# Substitutions in a nanobody against a MerR family transcriptional regulator

The target is a bacterial transcriptional regulator of the MerR family: MVCDEKRYAIREVAEITGVKPVTLRAWQRRYNLVQPDRTEKGHRLFTDQDIEMIRQIQSWLAKGVAIGKVGALLQSGVSESESIPQPVGQLEECETLLTALAALQRSKAEQIIATVLKEYPLSVMQAQFVQPVTEALERVKGPLRSLQIGLFRTLMLSKLAFILDAENKAAVKGKCLCISLDEAGSLNAWLWALAWAENGHQVTLLEAVDDIRGLLENPGLAQYQILALHAHRALPAAQQSALASLQQQFGEQCVLSNVLQQLQS

The starting nanobody, which serves as the first template: EVQLLESGGGLVQPGGSLRLSCAASGRLSDFFSLAWFRQAPGKERELVSEIIGGIYIYYADSVKGRFTISRDNSKNTLYLQMNSLKPEDTAVYYCNAQLVTDSRAVNYWGQGTLVTVSS

Predicted starting complex, target first:
Amino acid sequence: MVCDEKRYAIREVAEITGVKPVTLRAWQRRYNLVQPDRTEKGHRLFTDQDIEMIRQIQSWLAKGVAIGKVGALLQSGVSESESIPQPVGQLEECETLLTALAALQRSKAEQIIATVLKEYPLSVMQAQFVQPVTEALERVKGPLRSLQIGLFRTLMLSKLAFILDAENKAAVKGKCLCISLDEAGSLNAWLWALAWAENGHQVTLLEAVDDIRGLLENPGLAQYQILALHAHRALPAAQQSALASLQQQFGEQCVLSNVLQQLQS
Amino acid sequence: EVQLLESGGGLVQPGGSLRLSCAASGRLSDFFSLAWFRQAPGKERELVSEIIGGIYIYYADSVKGRFTISRDNSKNTLYLQMNSLKPEDTAVYYCNAQLVTDSRAVNYWGQGTLVTVSS
């Protein structure tokens, strides 16, 4: 008796694993990782075994293993649970990106960023690419510092905006108004907003908001199921009072980032 | 109801390392955010590190470079690797998970595990 194995479309796999379809396709095509069957129309069909392999790949990437080296580890049978925990490293692309940024090579820098965004889950990209690059750029001395930061930020924001638009088209949980009180161009604010979109909400991001009083008793808020707020700085007294009023008005629908919640105390 | 259980705390000398674990009764991938907080004696509870949506990772300035948050969805376990520990890291460490539905957020907390850093 042949047992039928449950099959998953690539979008279902993305929901289950948190790995975007573009990344799953890149793993298959460029690294020969995860070889699903295809329908007569060419659509990929994944099995439970494929999903478990994807989870193993994510675990290795989270430990700092480069995507190009994961295939050998999977074939060797070395369990990720048998490895000794190590501090999270940085992607090899950090050094090549910093070199391109130092030379203001827009096309090379964009290519490196696009490759990282395509080949790695966003959490790996944030922790092992964005964070180390940002820290390295902050240590640059002299007049090239601001230029390199500007190029990096501009290229990253363009890519994150494209990702947010794509995630919003797949949203199923309703509308979330994401408000960041951080300065404009904050990569952390954009990544925070993207987390809401990946959770299934249709995200509207308002960045660099410096006055939330206009939200009080605003009938436009009725369309949103979640009001999400983020800040990395303490709010002025007038805004703290407005925030308290919003929390009272929206209850559990008003969600503050943990950083903002801590700053309120 | 989701239950969170911390483990791995203990006594360690300055410069040492510990790894905290937080076992969840539900699937880690279902949570919007996963975090470690700590509370030192006589102080307010503070955020140490968090993962939001599997995308955004935050570290408090006091632990940046020394602590690493991670998760293993296959074991439903959140981790905090703490290296180069200092006496000021002494605190009860709490695991937090936030579940977000279509229209609300619910927070779950563990009972805490004590970390003591002293010579």

Structures and binding outcomes alike are computed here; none of them is a laboratory measurement.

## 1. Y56Q

Problem: In CDR2, the template's Y56 lies against the target's N188 and L191 and hydrogen-bonds to its H232. What happens when glutamine replaces this aromatic ring?

Solution: The substitution is predicted to be tolerated, with affinity about level, and the template stays as it is. Q56 hydrogen-bonds to N188, both to its backbone and to its side chain, and touches L191 and W192. These new contacts probably make up for the lost ring and the lost bond to H232.

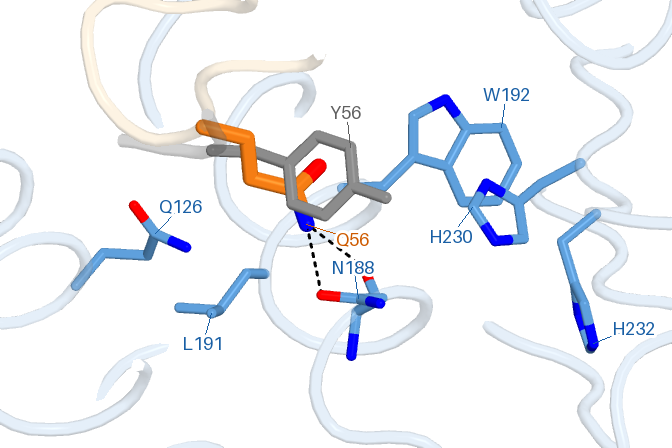
Close-up of Y56Q, with the old side chain gray, the new one orange and the target's residues, including N188, L191, W192 and H232, blue. Dashes in these pictures mark polar contacts in a single prediction; the text goes by what most predictions agree on, which may be fewer bonds.

## 2. T101Y + D102N

Problem: Two CDR3 neighbors change together. The backbones of T101 and D102 each hydrogen-bond to the target's H201, and D102 also rests against K173. How does the pair fare?

Solution: It falls far behind in the prediction, and the template is kept. The model does not place the new complex with confidence, so no new contacts can be read. The bulk of tyrosine and the loss of a negative charge near K173 are both possible causes, and this step cannot separate them.

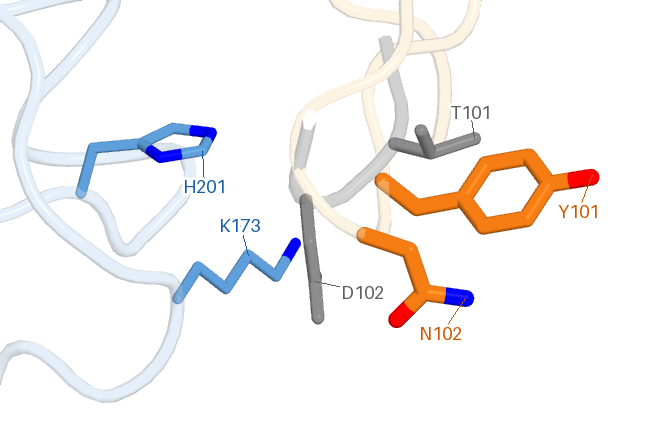
Close-up of T101Y and D102N, with the target's K173 and H201.

## 3. R27T + A105L

Problem: R27, in CDR1, sits close to the target's R55, a residue of like charge. A105, in CDR3, makes a small nonpolar contact with V255. What do a neutral residue at 27 and a larger one at 105 do together?

Solution: Predicted affinity decreases sharply, so the template does not change. Removing a like-charge pair would normally seem helpful, yet the combination leaves no reliable placement to inspect. The added bulk of leucine may be at fault, but the two effects are not isolated.

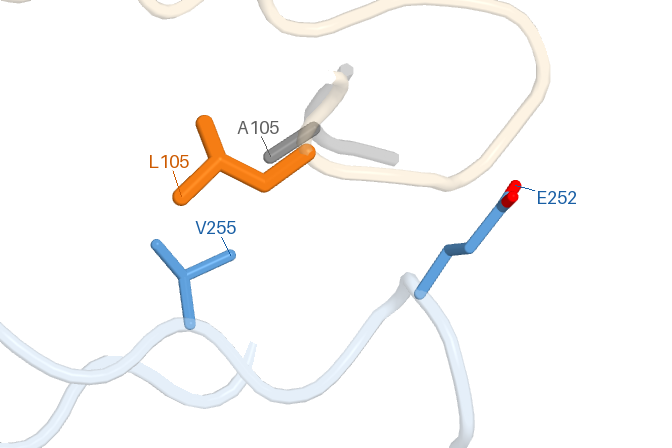
Close-up of A105L, laid onto the earlier design's pose, with the target's E252 and V255.

## 4. G54A + S103R

Problem: The backbone of G54, in CDR2, hydrogen-bonds to S123 of the target, at both its backbone and its side chain. S103, in CDR3, only grazes Q225, I226, E252 and Q253. Can the interface take a methyl group at 54 and a long, charged side chain at 103?

Solution: The pair is expected to hurt binding, though less severely than the previous two, and the template stands. A54 keeps only the backbone-to-backbone bond with S123. R103 gains contact with Q225, while neighboring D102 loses its bond to H201. The lost hydrogen bonds plausibly outweigh the new contact, but neither substitution can be blamed alone.

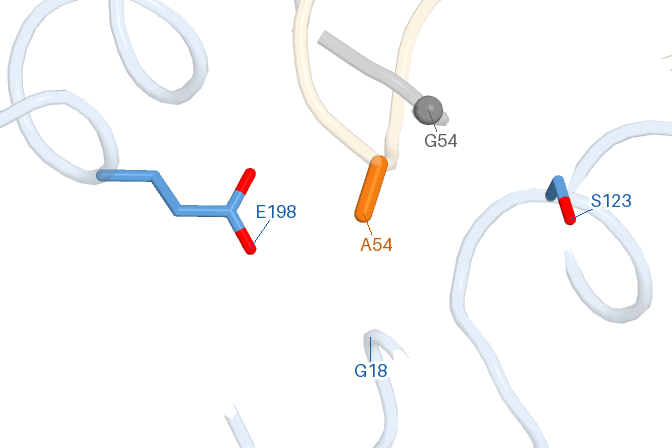
Close-up of G54A, with the target's G18, S123 and E198.

## 5. V100A

Problem: V100, in CDR3, lies against the target's W196. Is the smaller alanine enough here?

Solution: This single substitution comes out far behind in the prediction, and the template is retained. The modelled complex is too uncertain to show what A100 touches. A likely reason is that alanine offers less nonpolar surface to the tryptophan.

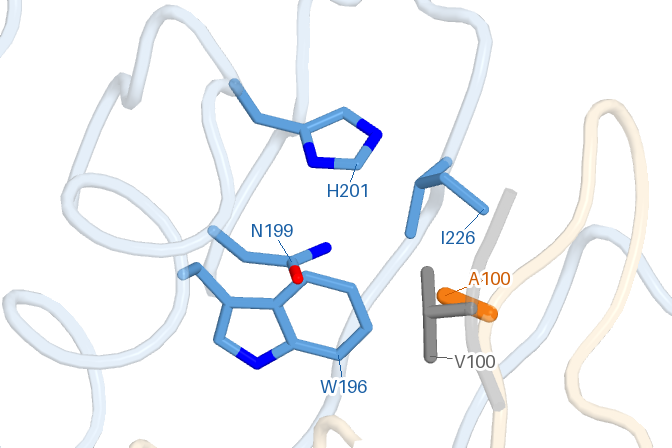
Close-up of V100A, laid onto the earlier design's pose, with the target's W196, N199, H201 and I226.

## 6. S103F

Problem: S103 returns alone, still grazing Q225, I226, E252 and Q253 on the target. What does a large aromatic side chain bring to this spot?

Solution: It is predicted to be severely damaging, so the template remains. F103 makes only the same light contacts as serine did, and D102 again loses its backbone bond to H201. That loss may contribute, but the contacts do not fully explain so large a drop.

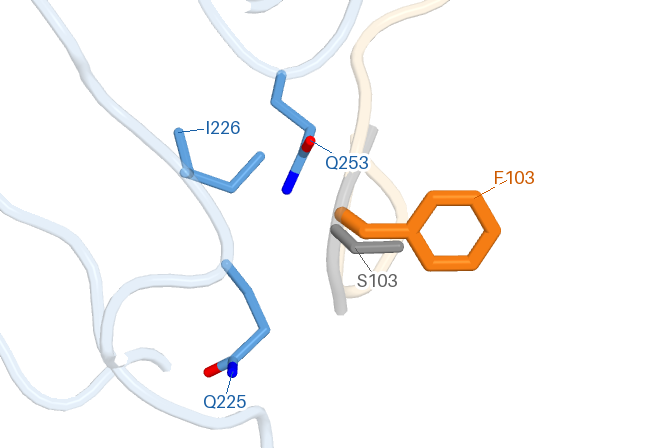
Close-up of S103F, with the target's Q225, I226 and Q253.

## 7. I57N + V100I

Problem: The backbone of I57, in CDR2, hydrogen-bonds to the target's Q126, and V100 covers W196. One substitution makes position 57 polar; the other slightly enlarges position 100. Does the interface hold?

Solution: Predicted affinity drops steeply, and the template carries on unchanged. No dependable placement comes out of the model, so the contacts give no explanation. Isoleucine is nonpolar like valine but larger, and its fit against W196 cannot be judged apart from I57N.

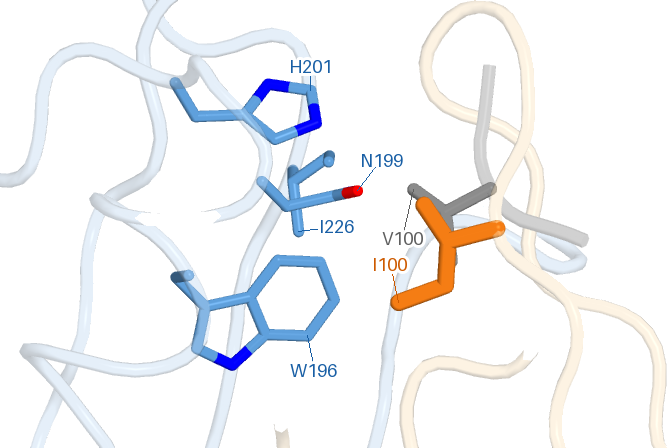
Close-up of V100I, with the target's W196, N199, H201 and I226.

## 8. A35S + Y58A

Problem: A35, in CDR1, makes slight contact with the target's N258. Y58, in CDR2, lies against V259. Serine adds a hydroxyl group at 35, while alanine removes the ring at 58. Where does the balance fall?

Solution: Far behind the template in the prediction, so the pair is dropped. S35 does gain a hydrogen bond to N258, but A58 has no steady contact with the target. The missing ring is the likelier cause, though the pairing leaves some doubt.

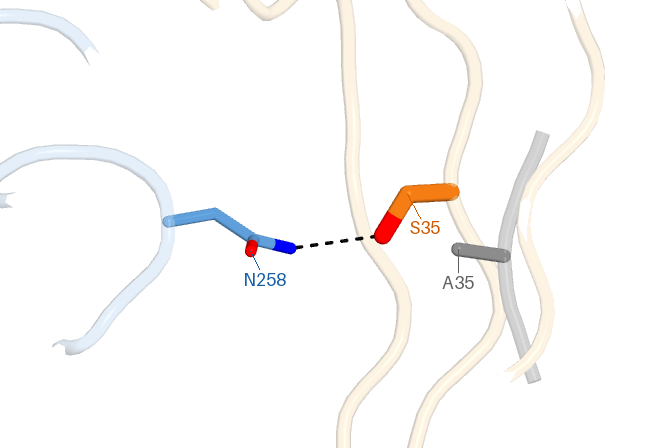
Close-up of A35S, with the target's N258.

## 9. I57H + D102E

Problem: Position 57 bonds to Q126 through its backbone. D102 touches K173 and bonds to H201 through its backbone. Can histidine at 57 and a longer acid at 102 stand in?

Solution: Together they are predicted to be tolerated, with no real change, and the template is not replaced. H57 now reaches Q126 with its side chain, while E102 preserves both of aspartate's contacts. Keeping the same negative charge near K173 plausibly helps to hold the status quo.

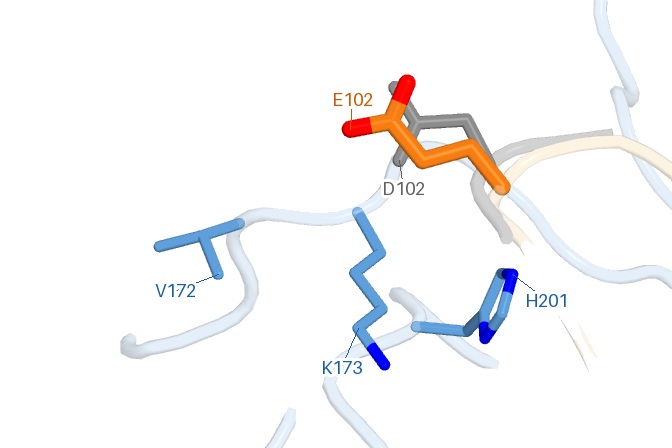
Close-up of D102E, with the target's V172, K173 and H201.

## 10. R27F + I55T

Problem: R27 still sits near the target's R55. I55, in CDR2, fills a largely nonpolar patch formed by L122, L191, L194, A195 and E198. What follows when 27 becomes aromatic and 55 becomes smaller and more polar?

Solution: The pair is expected to hurt badly, and the template holds. The model settles on no trustworthy arrangement. Threonine's poorer match to the leucines is a reasonable suspect, but R27F may share the blame.

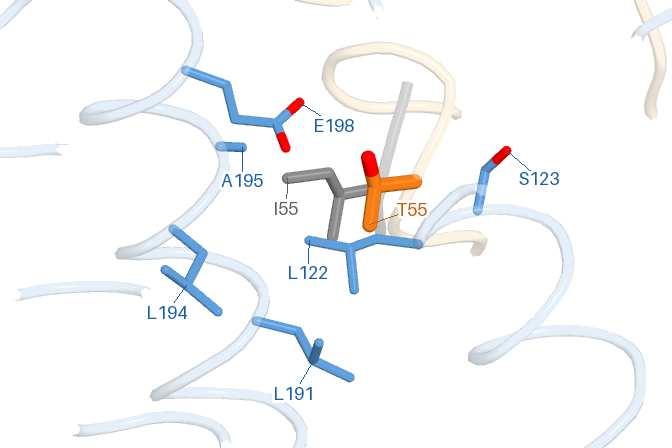
Close-up of I55T, laid onto the earlier design's pose, with the target's L122, S123, L191, L194, A195 and E198.

## 11. Y58D + R104Y

Problem: Y58 covers the target's V259, and R104, in CDR3, forms a salt bridge with E252. Here an acid replaces the ring, and a ring replaces the base. Can the interface absorb both?

Solution: Predicted affinity falls heavily, leaving the template in place. The resulting pose is too unsure to interpret. Aspartate suits nonpolar V259 poorly, and tyrosine cannot form the salt bridge; either loss, or both, could matter.

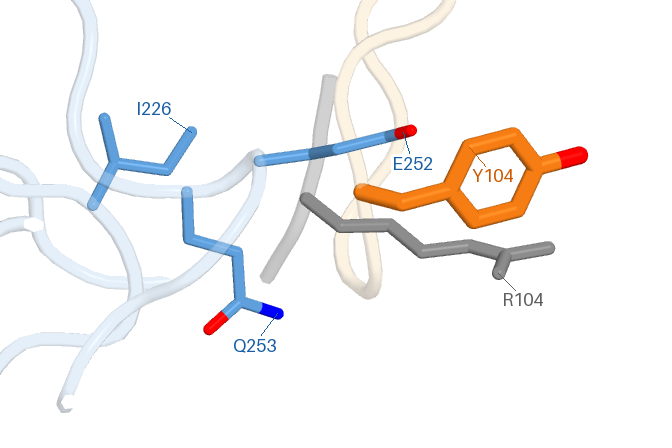
Close-up of R104Y, with the target's I226, E252 and Q253.

## 12. D102Y

Problem: D102 is now changed by itself, with its contact to K173 and backbone bond to H201 at stake. Does a large aromatic residue fit?

Solution: It comes out far behind in the prediction, and the template survives. The new side chain has no well-defined placement. Tyrosine's size is a probable obstacle at this spot.

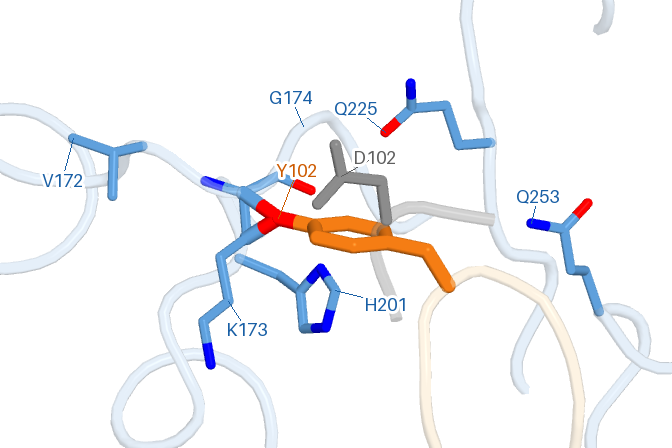
Close-up of D102Y, with the target's V172, K173, G174, H201, Q225 and Q253.

## 13. E50N

Problem: E50, in CDR2, lies against the target's N258 and hydrogen-bonds to it. Asparagine can also form hydrogen bonds, but it is shorter and uncharged. Is it an adequate substitute?

Solution: The substitution is predicted to be strongly damaging, and the template keeps its glutamate. The contacts of N50 cannot be read with confidence. Its shorter side chain may not reach N258 as well.

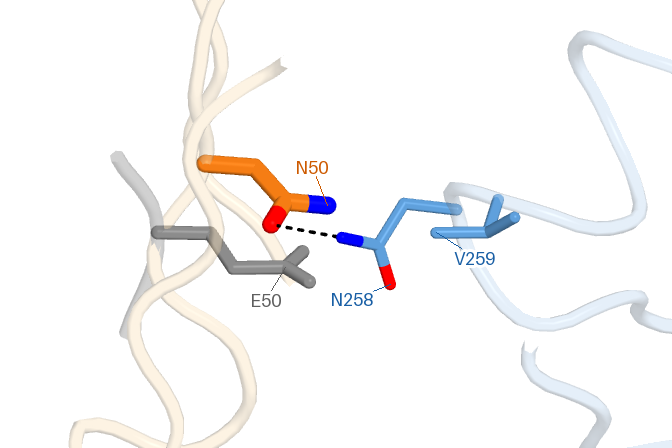
Close-up of E50N, with the target's N258 and V259.

## 14. I55F + D102S

Problem: I55 occupies the leucine-rich patch, and D102 touches K173 while its backbone bonds to H201. What does a larger, aromatic residue at 55 do alongside a small, neutral one at 102?

Solution: The pair comes out ahead in the prediction and becomes the new template. F55 covers L122, S123, L191, L194 and A195, and S102 still touches K173. The backbone bonds from D102 to H201 and from G54 to the side chain of S123 disappear, while V100 gains one to N199. Phenylalanine's broad nonpolar surface probably suits the patch, but the gain belongs to the pair.

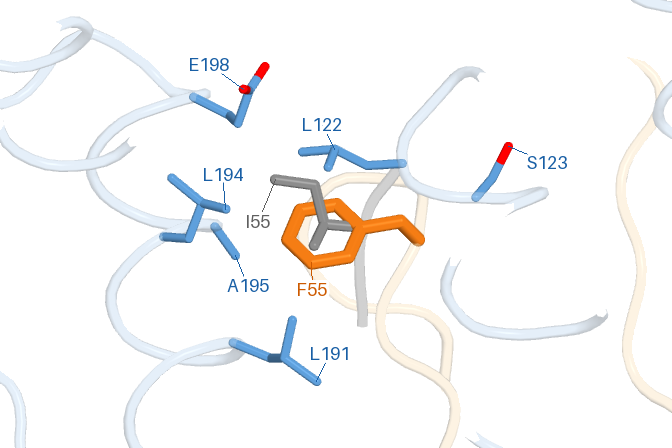
Close-up of I55F, with the target's L122, S123, L191, L194, A195 and E198.

## 15. Y56L

Problem: In the new template, Y56 rests against the target's N188 and hydrogen-bonds to it. Leucine gives up the ring and the hydroxyl group. What is the effect?

Solution: Predicted affinity increases, and Y56L joins the template. L56 sits against L191 and W192, a nonpolar match that may explain the gain. It comes despite the loss of T101's backbone bond to H201 and A105's contact with V255.

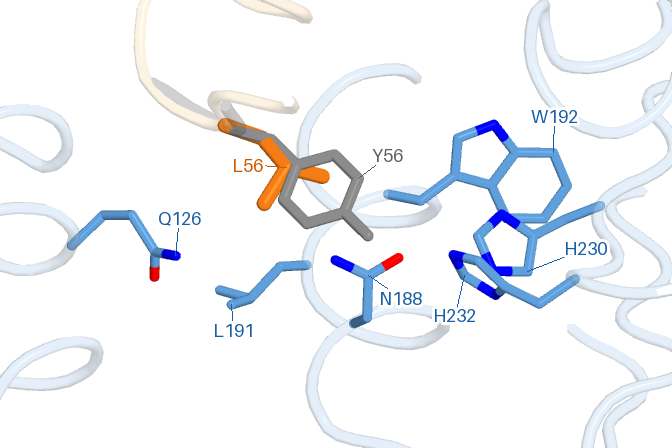
Close-up of Y56L, with the target's Q126, N188, L191, W192, H230 and H232.

## 16. Y58W

Problem: Y58 still covers V259 of the target. Does a larger aromatic residue change the picture?

Solution: Hardly: the substitution is predicted to be neutral, and the template stays put. W58 maintains the contact with V259, as one aromatic ring replaces another. Elsewhere, L56 touches N188 and the contacts of T101 and A105 return, but E50 no longer lies against N258.

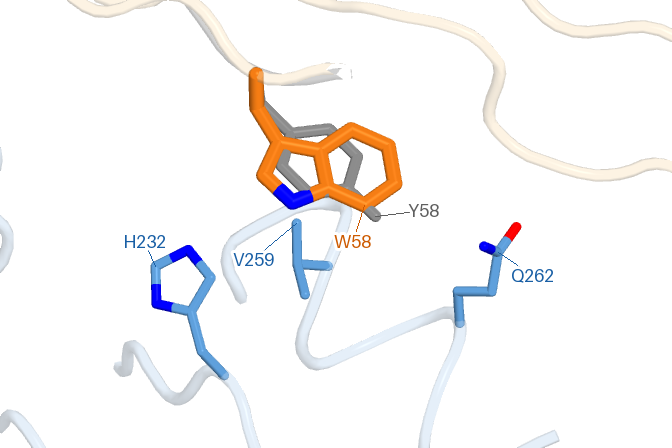
Close-up of Y58W, with the target's H232, V259 and Q262.

## The resulting design

The best design in the prediction carries I55F, D102S and Y56L, and its predicted affinity is far above that of the starting nanobody: EVQLLESGGGLVQPGGSLRLSCAASGRLSDFFSLAWFRQAPGKERELVSEIIGGFLIYYADSVKGRFTISRDNSKNTLYLQMNSLKPEDTAVYYCNAQLVTSSRAVNYWGQGTLVTVSS

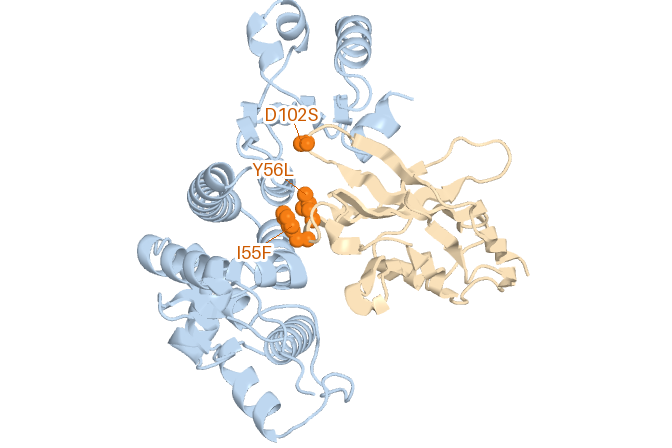
The whole final complex, with the target pale blue, the nanobody pale orange and the side chains that differ from the start shown as orange spheres.

## What this target wants from a binder

The predictions favor a nonpolar CDR2 tip against the target's helices. Position 55 faces L122, L191, L194 and A195, where phenylalanine appears in a successful pair and threonine in a failed one. Position 56 accepts tyrosine or glutamine, but leucine does better beside L191 and W192. Position 58 seems to need an aromatic ring over V259: tryptophan matches tyrosine, while alanine and aspartate appear only in failed pairs.

Around these, E50 is best kept for N258, and V100 should not shrink to alanine beside W196. R104 is worth keeping for its salt bridge with E252, although its replacement was tried only alongside another substitution.

At 102, near K173, aspartate, glutamate and serine all appear in designs that hold up, whereas tyrosine alone fails; a compact or acidic residue looks safest. Position 103 is a poor place for phenylalanine, and arginine there also belongs to a losing pair. The evidence at 27, 54, 57, 101 and 105 comes only from paired substitutions, so advice there stays tentative.